# Fitting a nanobody to an OmpR/PhoB-type domain

How can a binder cover oily side chains without stranding the charged ones beside them? This site, on an OmpR/PhoB-type domain-containing protein from Betaproteobacteria, mixes phenylalanine, proline and aliphatic residues with acids and arginine. Nonpolar groups benefit from burial, while charges that lose their water need new partners. All structures and binding outcomes here are computed, not measured.

Target sequence: MAFFIRLELQSQLPVCASWSRTMPSPSPLAEPVPAGRRLRFAGWTLDTGNRTLHHPDGQATRLSRSAHALLTAFLEHPFETLSRERLSSALLRDYTADDRLIDVHVSQIRRRLGRRNDGGAYIRTLRSEGYVFIVPVDVE

Starting nanobody (VHH): EVQLVESGGGLVQAGGSLRLSCVASGITISGRPLAWYRQPPGNERDWVATIGGSFTYYADSVKGRFTVSRDNAKNTLYLQMNSLEPEDTATYYCWDYRLRIWGQGTLVTVSS

In silico complex, binder last:
């Protein structure tokens, strides 16, 4: 038998003045992403300031510039389909007719991330459309 | 100006059902990745569900009980919550991934 004791909050008085640091901002947000932001997903952390990817177990690996740029693009646009052209632009390169360079980079990121604890993937391929990052991301 | 406005929260008995709404203005939600998050009292905000294009994604704690959907004609995101448990008590927020904006939240209280 579970006893559910209602806190003072459930007496219909919101205690907004004591809200935690995790309360949302009510204002519309500009989209500045300053250098050095930390992006968290499924226990991983990407530190964009030093291109370091922190494994949930605590190990850290420095990413190549291309791996960092591509992973950052995914983490800034979770659940959004990113075409090979958009991903190529994230590498600060002109779009090329041969998009297989993007496929190689995505494959390398997939290998580095492995599988989630539930056996699921981090990046889904949408045939003829591109790729989508399918894990929620928190920006610090 | 873009706004997300949640509604439909309230007090419900354990085992009950509730449907939350998030009405968007200033954007068209069709095809946009949108999510529900919740913040239990005194805790950090947790991801609940995402609808992105034609796919839906759920946190393990709500799979099989919650359904995210959208009505493009009403520009509204929904969260259907069934088999509610006291642990589902939280303020529920909708989130737009492209603009990175939150709604104001709607409180759901599940009593045992």
């Amino acid at each position: 038998m579970a006893f559910f004791i209602r806190l003072e909050l459930q007496s219909q008085l919101p205690v907004c003045a004591s809200w935690s640091r995790t309360m949302p901002s009510p204002s519309p947000l500009a989209e500045p992403v300053p250098a050095g932001r930390r992006l968290r997903f499924a226990g991983w952390t990407l530190d964009t300031g030093n291109r370091t990817l922190h494994h949930p177990d605590g190990q850290a690996t420095r990413l190549s510039r291309s791996a960092h740029a591509l992973l950052t693009a995914f983490l800034e646009h979770p659940f959004e389909t990113l075409s090979r052209e958009r991903l190529s632009s994230a590498l600060l390169r002109d779009y090329t007719a041969d998009d297989r360079l993007i496929d190689v980079h995505v494959s390398q990121i997939r290998r580095r991330l492995g599988r989630r604890n539930d056996g699921g993937a981090y990046i889904r391929t949408l045939r003829s459309e591109g790729y989508v990052f399918i894990v929620p991301v928190d920006v610090e | 100006e873009v706004q997300l406005v949640e509604s439909g929260g309230g007090l419900v008995q354990a085992g009950g059902s509730l449907r939350l709404s998030c009405v968007a203005s200033g954007i068209t939600i069709s095809g946009r990745p949108l999510a529900w998050y919740r913040q239990p009292p005194g805790n950090e905000r947790d991801w609940v569900a995402t609808i992105g294009g034609s796919f839906t994604y759920y946190a393990d704690s709500v799979k099989g009980r919650f359904t995210v959907s959208r009505d493009n004609a009403k520009n509204t995101l929904y969260l259907q919550m069934n088999s509610l448990e006291p642990e589902d008590t939280a303020t529920y927020y909708c989130w737009d991934y492209r603009l990175r904006i939150w709604g104001q939240g709607t409180l759901v209280t599940v009593s045992s």

Numbering runs sequentially along each chain and follows no antibody scheme. Every replacement is in the binder, and each round is built on and compared with the incumbent, the best design so far.

## 1. Y97->M

Q: Binder Y97, in CDR3, rests against the target's loop residues P78 and F79. What does Y97->M do?

A: It is predicted to impair binding severely, and the model finds no reliable pose. Methionine is hydrophobic, but probably cannot match a flat ring's fit against proline and phenylalanine. Y97 stays.

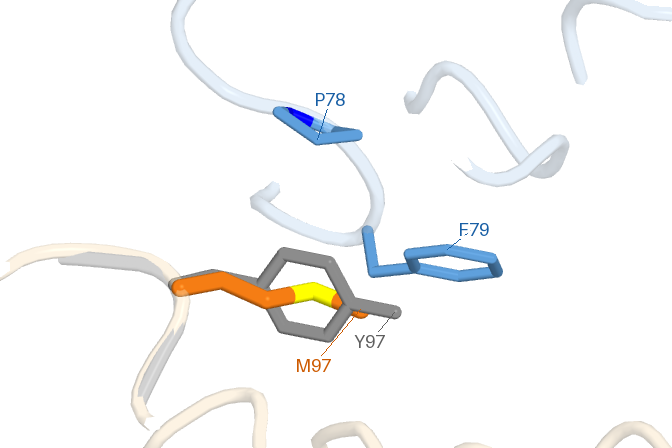
Y97->M beside target P78 and F79, with the old side chain gray, the new one orange and target residues blue. Each close-up shows one of several predicted models, with close polar atoms joined by dashes; the text follows the consensus of the predictions, so the two can differ.

## 2. R98->N

Q: In CDR3, R98 lies against target E80 and forms a salt bridge with it. How does R98->N fare?

A: Computed binding goes down sharply, with no trustworthy placement of the binder. Short, neutral asparagine likely lacks both the reach and the charge to partner the glutamate. R98 is retained.

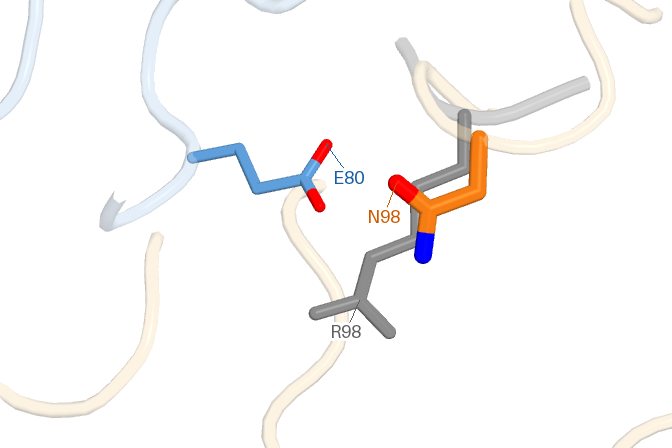
R98->N next to target E80.

## 3. L99->R

Q: CDR3 residue L99 only grazes target L29. What follows from L99->R?

A: The calculation favors it, and the variant becomes the incumbent. The pose shifts, but R99 has no lasting partner on the target, so the contacts do not explain the gain.

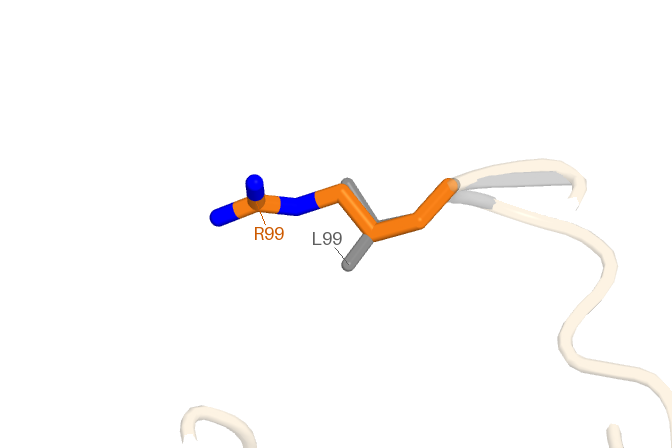
L99->R, with no target residue near enough to draw.

## 4. T50->I

Q: T50, in CDR2, sits against target F79. What is the effect of T50->I?

A: By the model, the variant is far less likely to bind, and its pose is uncertain. Isoleucine keeps threonine's branching but is larger and has no hydroxyl, so it may crowd a close fit around F79. T50 remains.

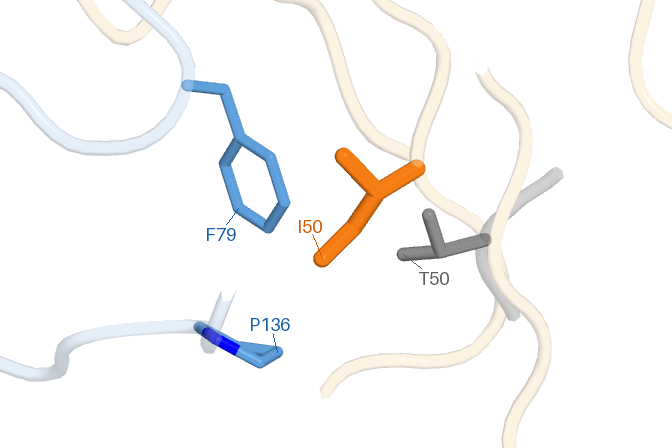
T50->I near target F79 and P136.

## 5. P33->N and G52->R

Q: P33 in CDR1 contacts target F79 and E80, while G52 in CDR2 just brushes F79. What happens with P33->N and G52->R together?

A: The pair is strongly disfavored by the calculation, yields no dependable pose and is dropped. Losing proline's rigid ring could matter, as could forcing arginine into a glycine's space. This round cannot separate the two.

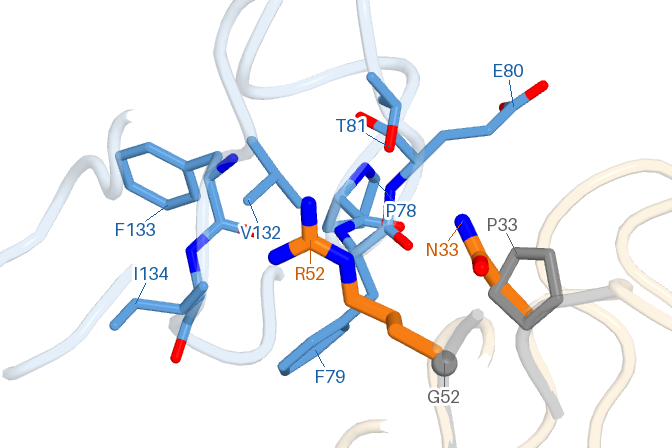
P33->N and G52->R by target P78, F79, E80 and T81.

## 6. Y57->K

Q: Y57, in CDR2, lies on target F79 and I134. How does the model respond to Y57->K?

A: Computed binding falls steeply, and no pose is convincing. Lysine gives up the ring that covers two hydrophobic residues, and its positive charge may sit poorly near target R116 and R124. The incumbent stands.

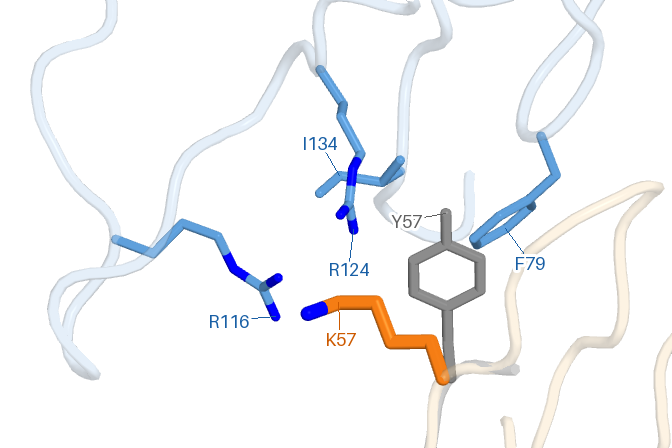
Y57->K among target F79, R116, R124 and I134.

## 7. P33->M and Y57->F

Q: Binder P33 meets target F79 and E80, and binder Y57 meets target F79 and I134. What comes of combining P33->M with Y57->F?

A: The combination is predicted to impair binding greatly, leaving the complex poorly defined. Phenylalanine lacks only tyrosine's hydroxyl, while methionine swaps a compact ring for a long, flexible chain. Either change might be responsible, and neither is kept.

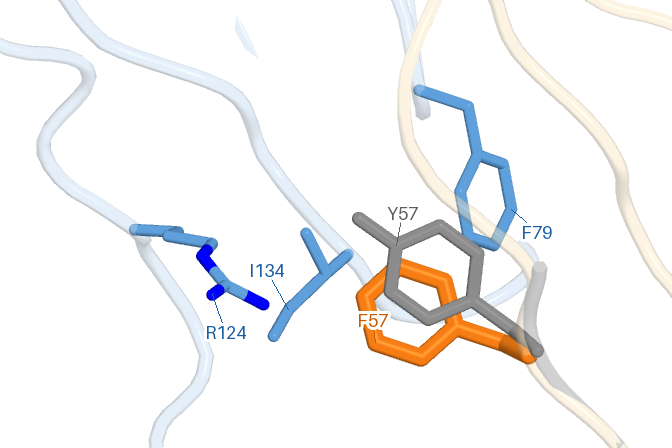
Y57->F with target F79, R124 and I134.

## 8. Y57->E and R100->Y

Q: Binder Y57 covers target F79 and I134, and R100 in CDR3 hydrogen-bonds to the backbone of target E76, in a helix. How do Y57->E and R100->Y fare together?

A: This variant is much less likely to bind, by the model, which cannot place it reliably. An acid is a plausible mismatch for the hydrophobic patch, but the change at 100 may also contribute. Both replacements are discarded.

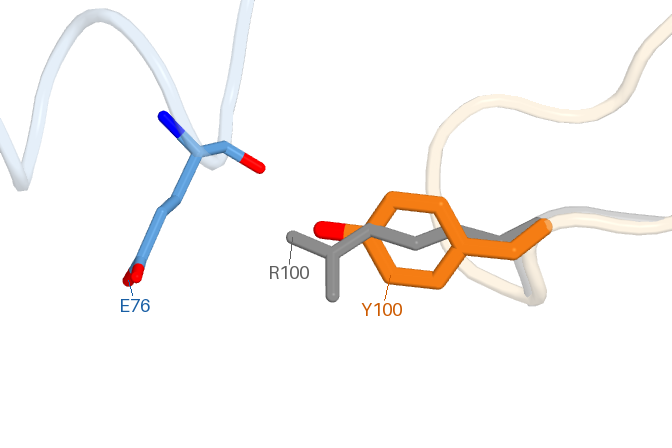
R100->Y near target E76.

## 9. L34->I and G52->N

Q: L34 in CDR1 has no consistent target contact, and binder G52 skims target F79. What do L34->I and G52->N do together?

A: They are predicted to improve binding, and both enter the incumbent. In the shifted pose, N52 hydrogen-bonds to the backbone of target F79, while I34 still has no steady partner. Framework W47 gains contact with F79, and binder R98 loses its packing against target E80 but keeps the salt bridge. The new hydrogen bond is a plausible cause, though this round does not isolate it.

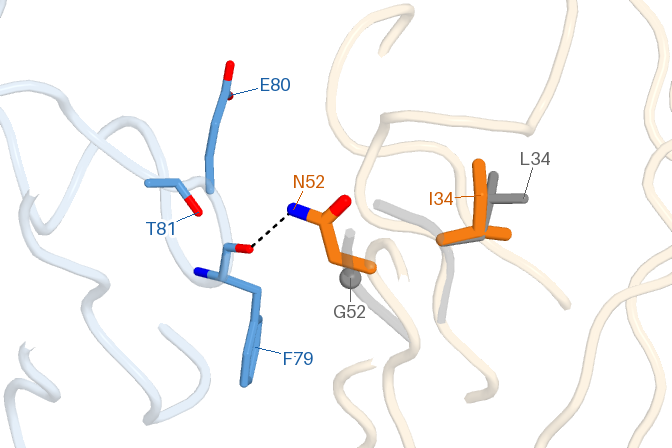
L34->I and G52->N, shown with target F79, E80 and T81.

## 10. P33->I

Q: Binder P33 still leans on target F79 and E80. What does P33->I do alone?

A: Computed binding goes down. I33 touches the same two residues, but the pose moves and the salt bridge from binder R98 to target E80 disappears. Proline's compact, rigid shape may help keep the neighboring contacts aligned. P33 stays.

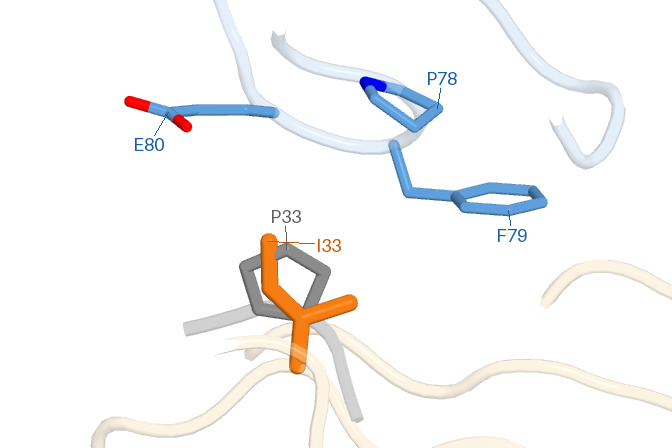
P33->I against target P78, F79 and E80.

## 11. N52->R and Y57->N

Q: Binder N52 hydrogen-bonds to the backbone of target F79, and binder Y57 contacts target F79 and I134. What is the result of N52->R with Y57->N?

A: The calculation heavily disfavors the pair and offers no credible pose. The replacements likely disturb both a backbone bond and a hydrophobic contact at F79, though their shares are unknown. The incumbent is unchanged.

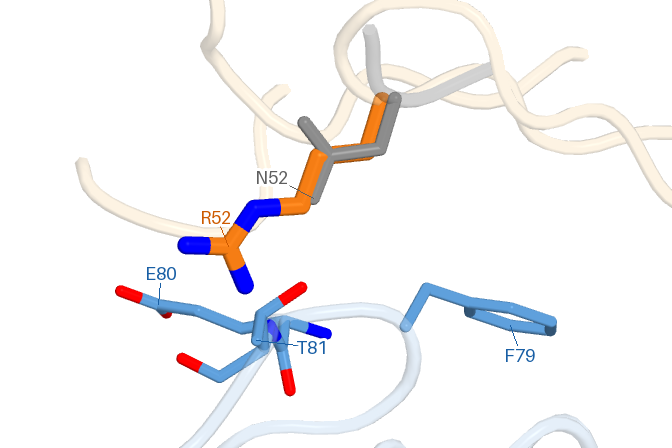
N52->R beside target F79, E80 and T81.

## 12. F55->Q

Q: F55, in CDR2, rests on L126 in a target strand. How does F55->Q compare?

A: Computed binding is about level, so F55 is kept. The pose shifts, Q55 hydrogen-bonds to target R124, and binder R100 gains a hydrogen bond to the backbone of target E31. These polar contacts may offset the lost packing, or the ring may have contributed little.

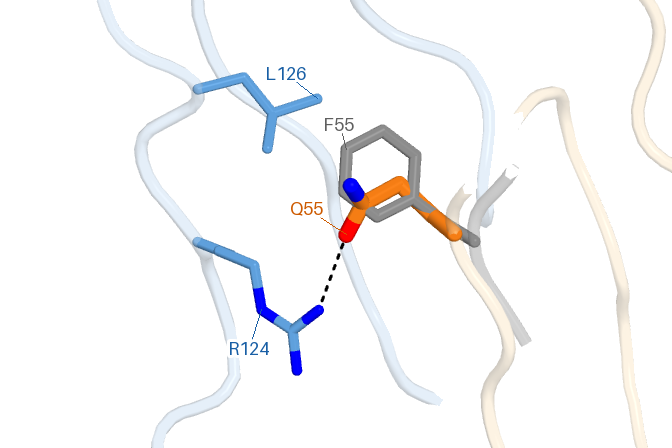
F55->Q near target R124 and L126.

## 13. R100->F

Q: In the current incumbent, binder R100 has no stable contact with the target. What follows from R100->F?

A: The variant is less likely to bind, by the model, and is set aside. F100 does settle against target L29 and A30 as the pose changes. That contact may draw the binder away from a better fit at the main site.

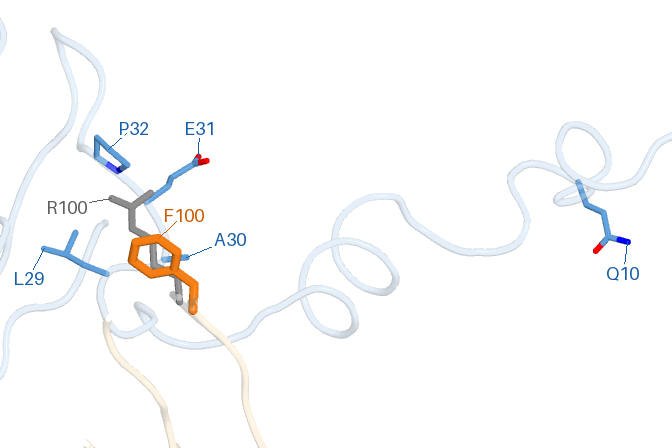
R100->F by target L29, A30, E31 and P32.

## 14. R100->Q

Q: Binder R100 again starts without a regular target partner. What does R100->Q do?

A: Predicted binding is essentially unchanged, and R100 remains. The pose shifts, and Q100 finds no steady partner either. Taken with round 13, this suggests that the position suits a flexible polar side chain without needing a positive charge.

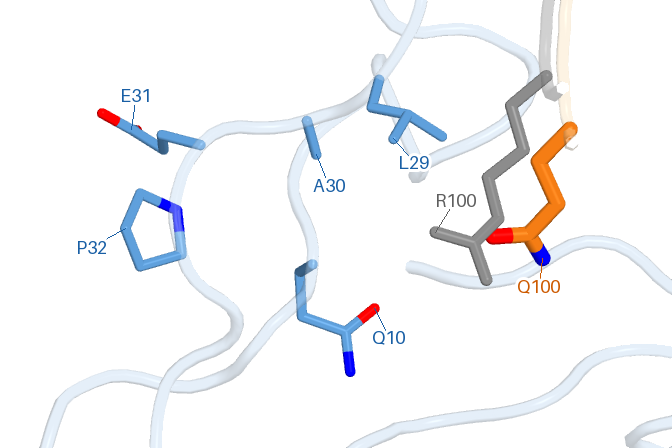
R100->Q by target L29, A30, E31 and P32.

## 15. F55->G

Q: Binder F55 still lies against target L126. What is the effect of F55->G?

A: Computed binding goes up, and G55 joins the incumbent. Glycine makes no persistent contact itself. In the new pose, however, binder S54 packs against target L126 and forms a backbone hydrogen bond with target R124, while binder R98 regains its packing against target E80. Less bulk or more backbone freedom probably lets CDR2 settle against the strand in a way that phenylalanine and glutamine do not.

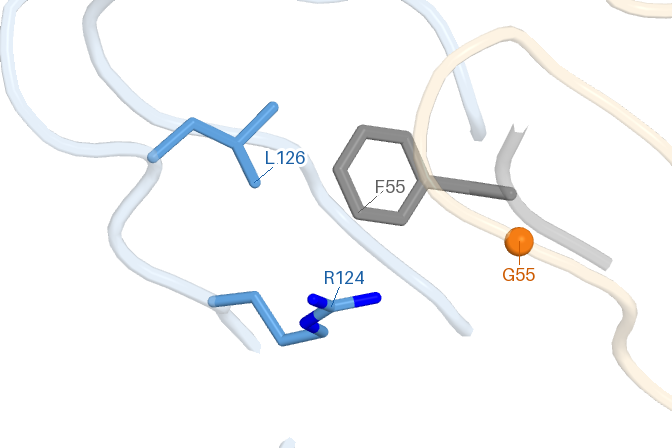
F55->G near target R124 and L126.

## 16. N52->G

Q: Binder N52 holds a hydrogen bond to the backbone of target F79. What happens with N52->G, a return to the starting residue?

A: It is predicted to impair binding, so N52 is retained. The pose shifts, and glycine makes only glancing contact with F79. Because I34 is still present, this round shows that asparagine helps the prediction in its own right, probably through that hydrogen bond.

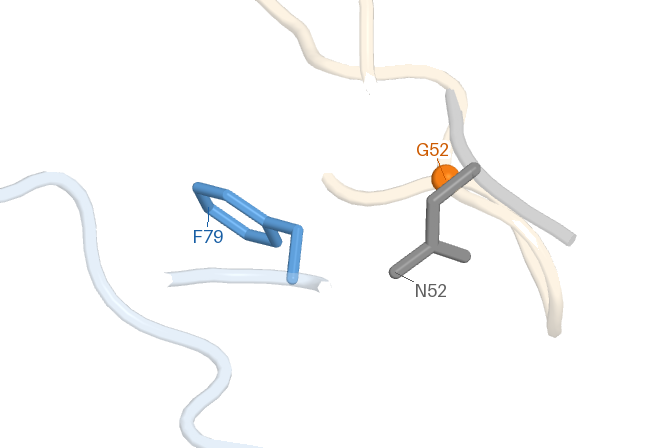
N52->G next to target F79.

## The resulting design

The best design overall carries L34->I, G52->N, F55->G and L99->R. By the model, it is far more likely to bind than the starting nanobody, and its interface is predicted with confidence.

Final sequence: EVQLVESGGGLVQAGGSLRLSCVASGITISGRPIAWYRQPPGNERDWVATINGSGTYYADSVKGRFTVSRDNAKNTLYLQMNSLEPEDTATYYCWDYRRRIWGQGTLVTVSS

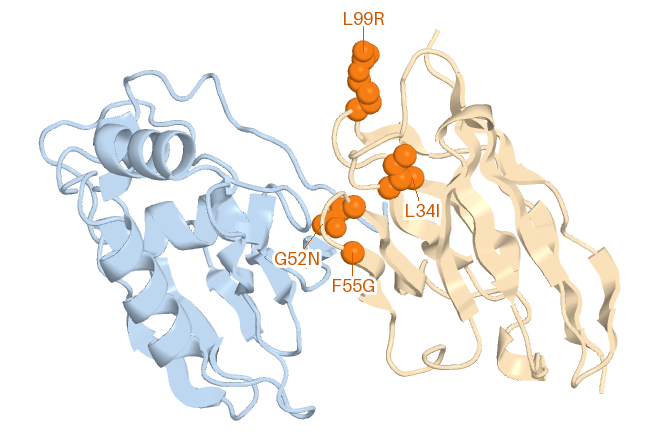
The whole final complex, with the target pale blue, the binder pale orange and side chains that differ from the start as orange spheres.

## What this target wants from a binder

The predictions favor a close fit around the target's P78, F79 and E80 loop. Binder P33, W47, T50, Y57 and Y97 surround F79, with Y97 also covering target P78, Y57 target I134 and W47 target P136. The preferred residues are tyrosine at 57 and 97, compact proline at 33 and small threonine at 50. W47 is never varied.

Polar contacts complete the grip. The calculation favors asparagine at binder position 52, which bonds to the F79 backbone, and arginine at 98, which pairs with target E80. It also favors glycine at 55, leaving binder S54 to meet target R124 and L126. In the final model, binder Y57 hydrogen-bonds to R124 too.

The edges are less certain. Binder R100 bonds to the backbone of target E76 in the final model, yet glutamine does about as well in an earlier incumbent. R99 is favored for unclear reasons, and I34 is never tested alone. Target D118 forms a salt bridge with binder K63 but also lies near the like-charged binder D60, and no round probes either contact.

The predictions argue against methionine at binder position 97, lysine at 57, isoleucine at 33 or 50, asparagine at 98 and phenylalanine at 100. Extra hydrophobic bulk is not enough here, as the model seems to reward side chains that preserve the fit around F79 and the salt bridge to E80.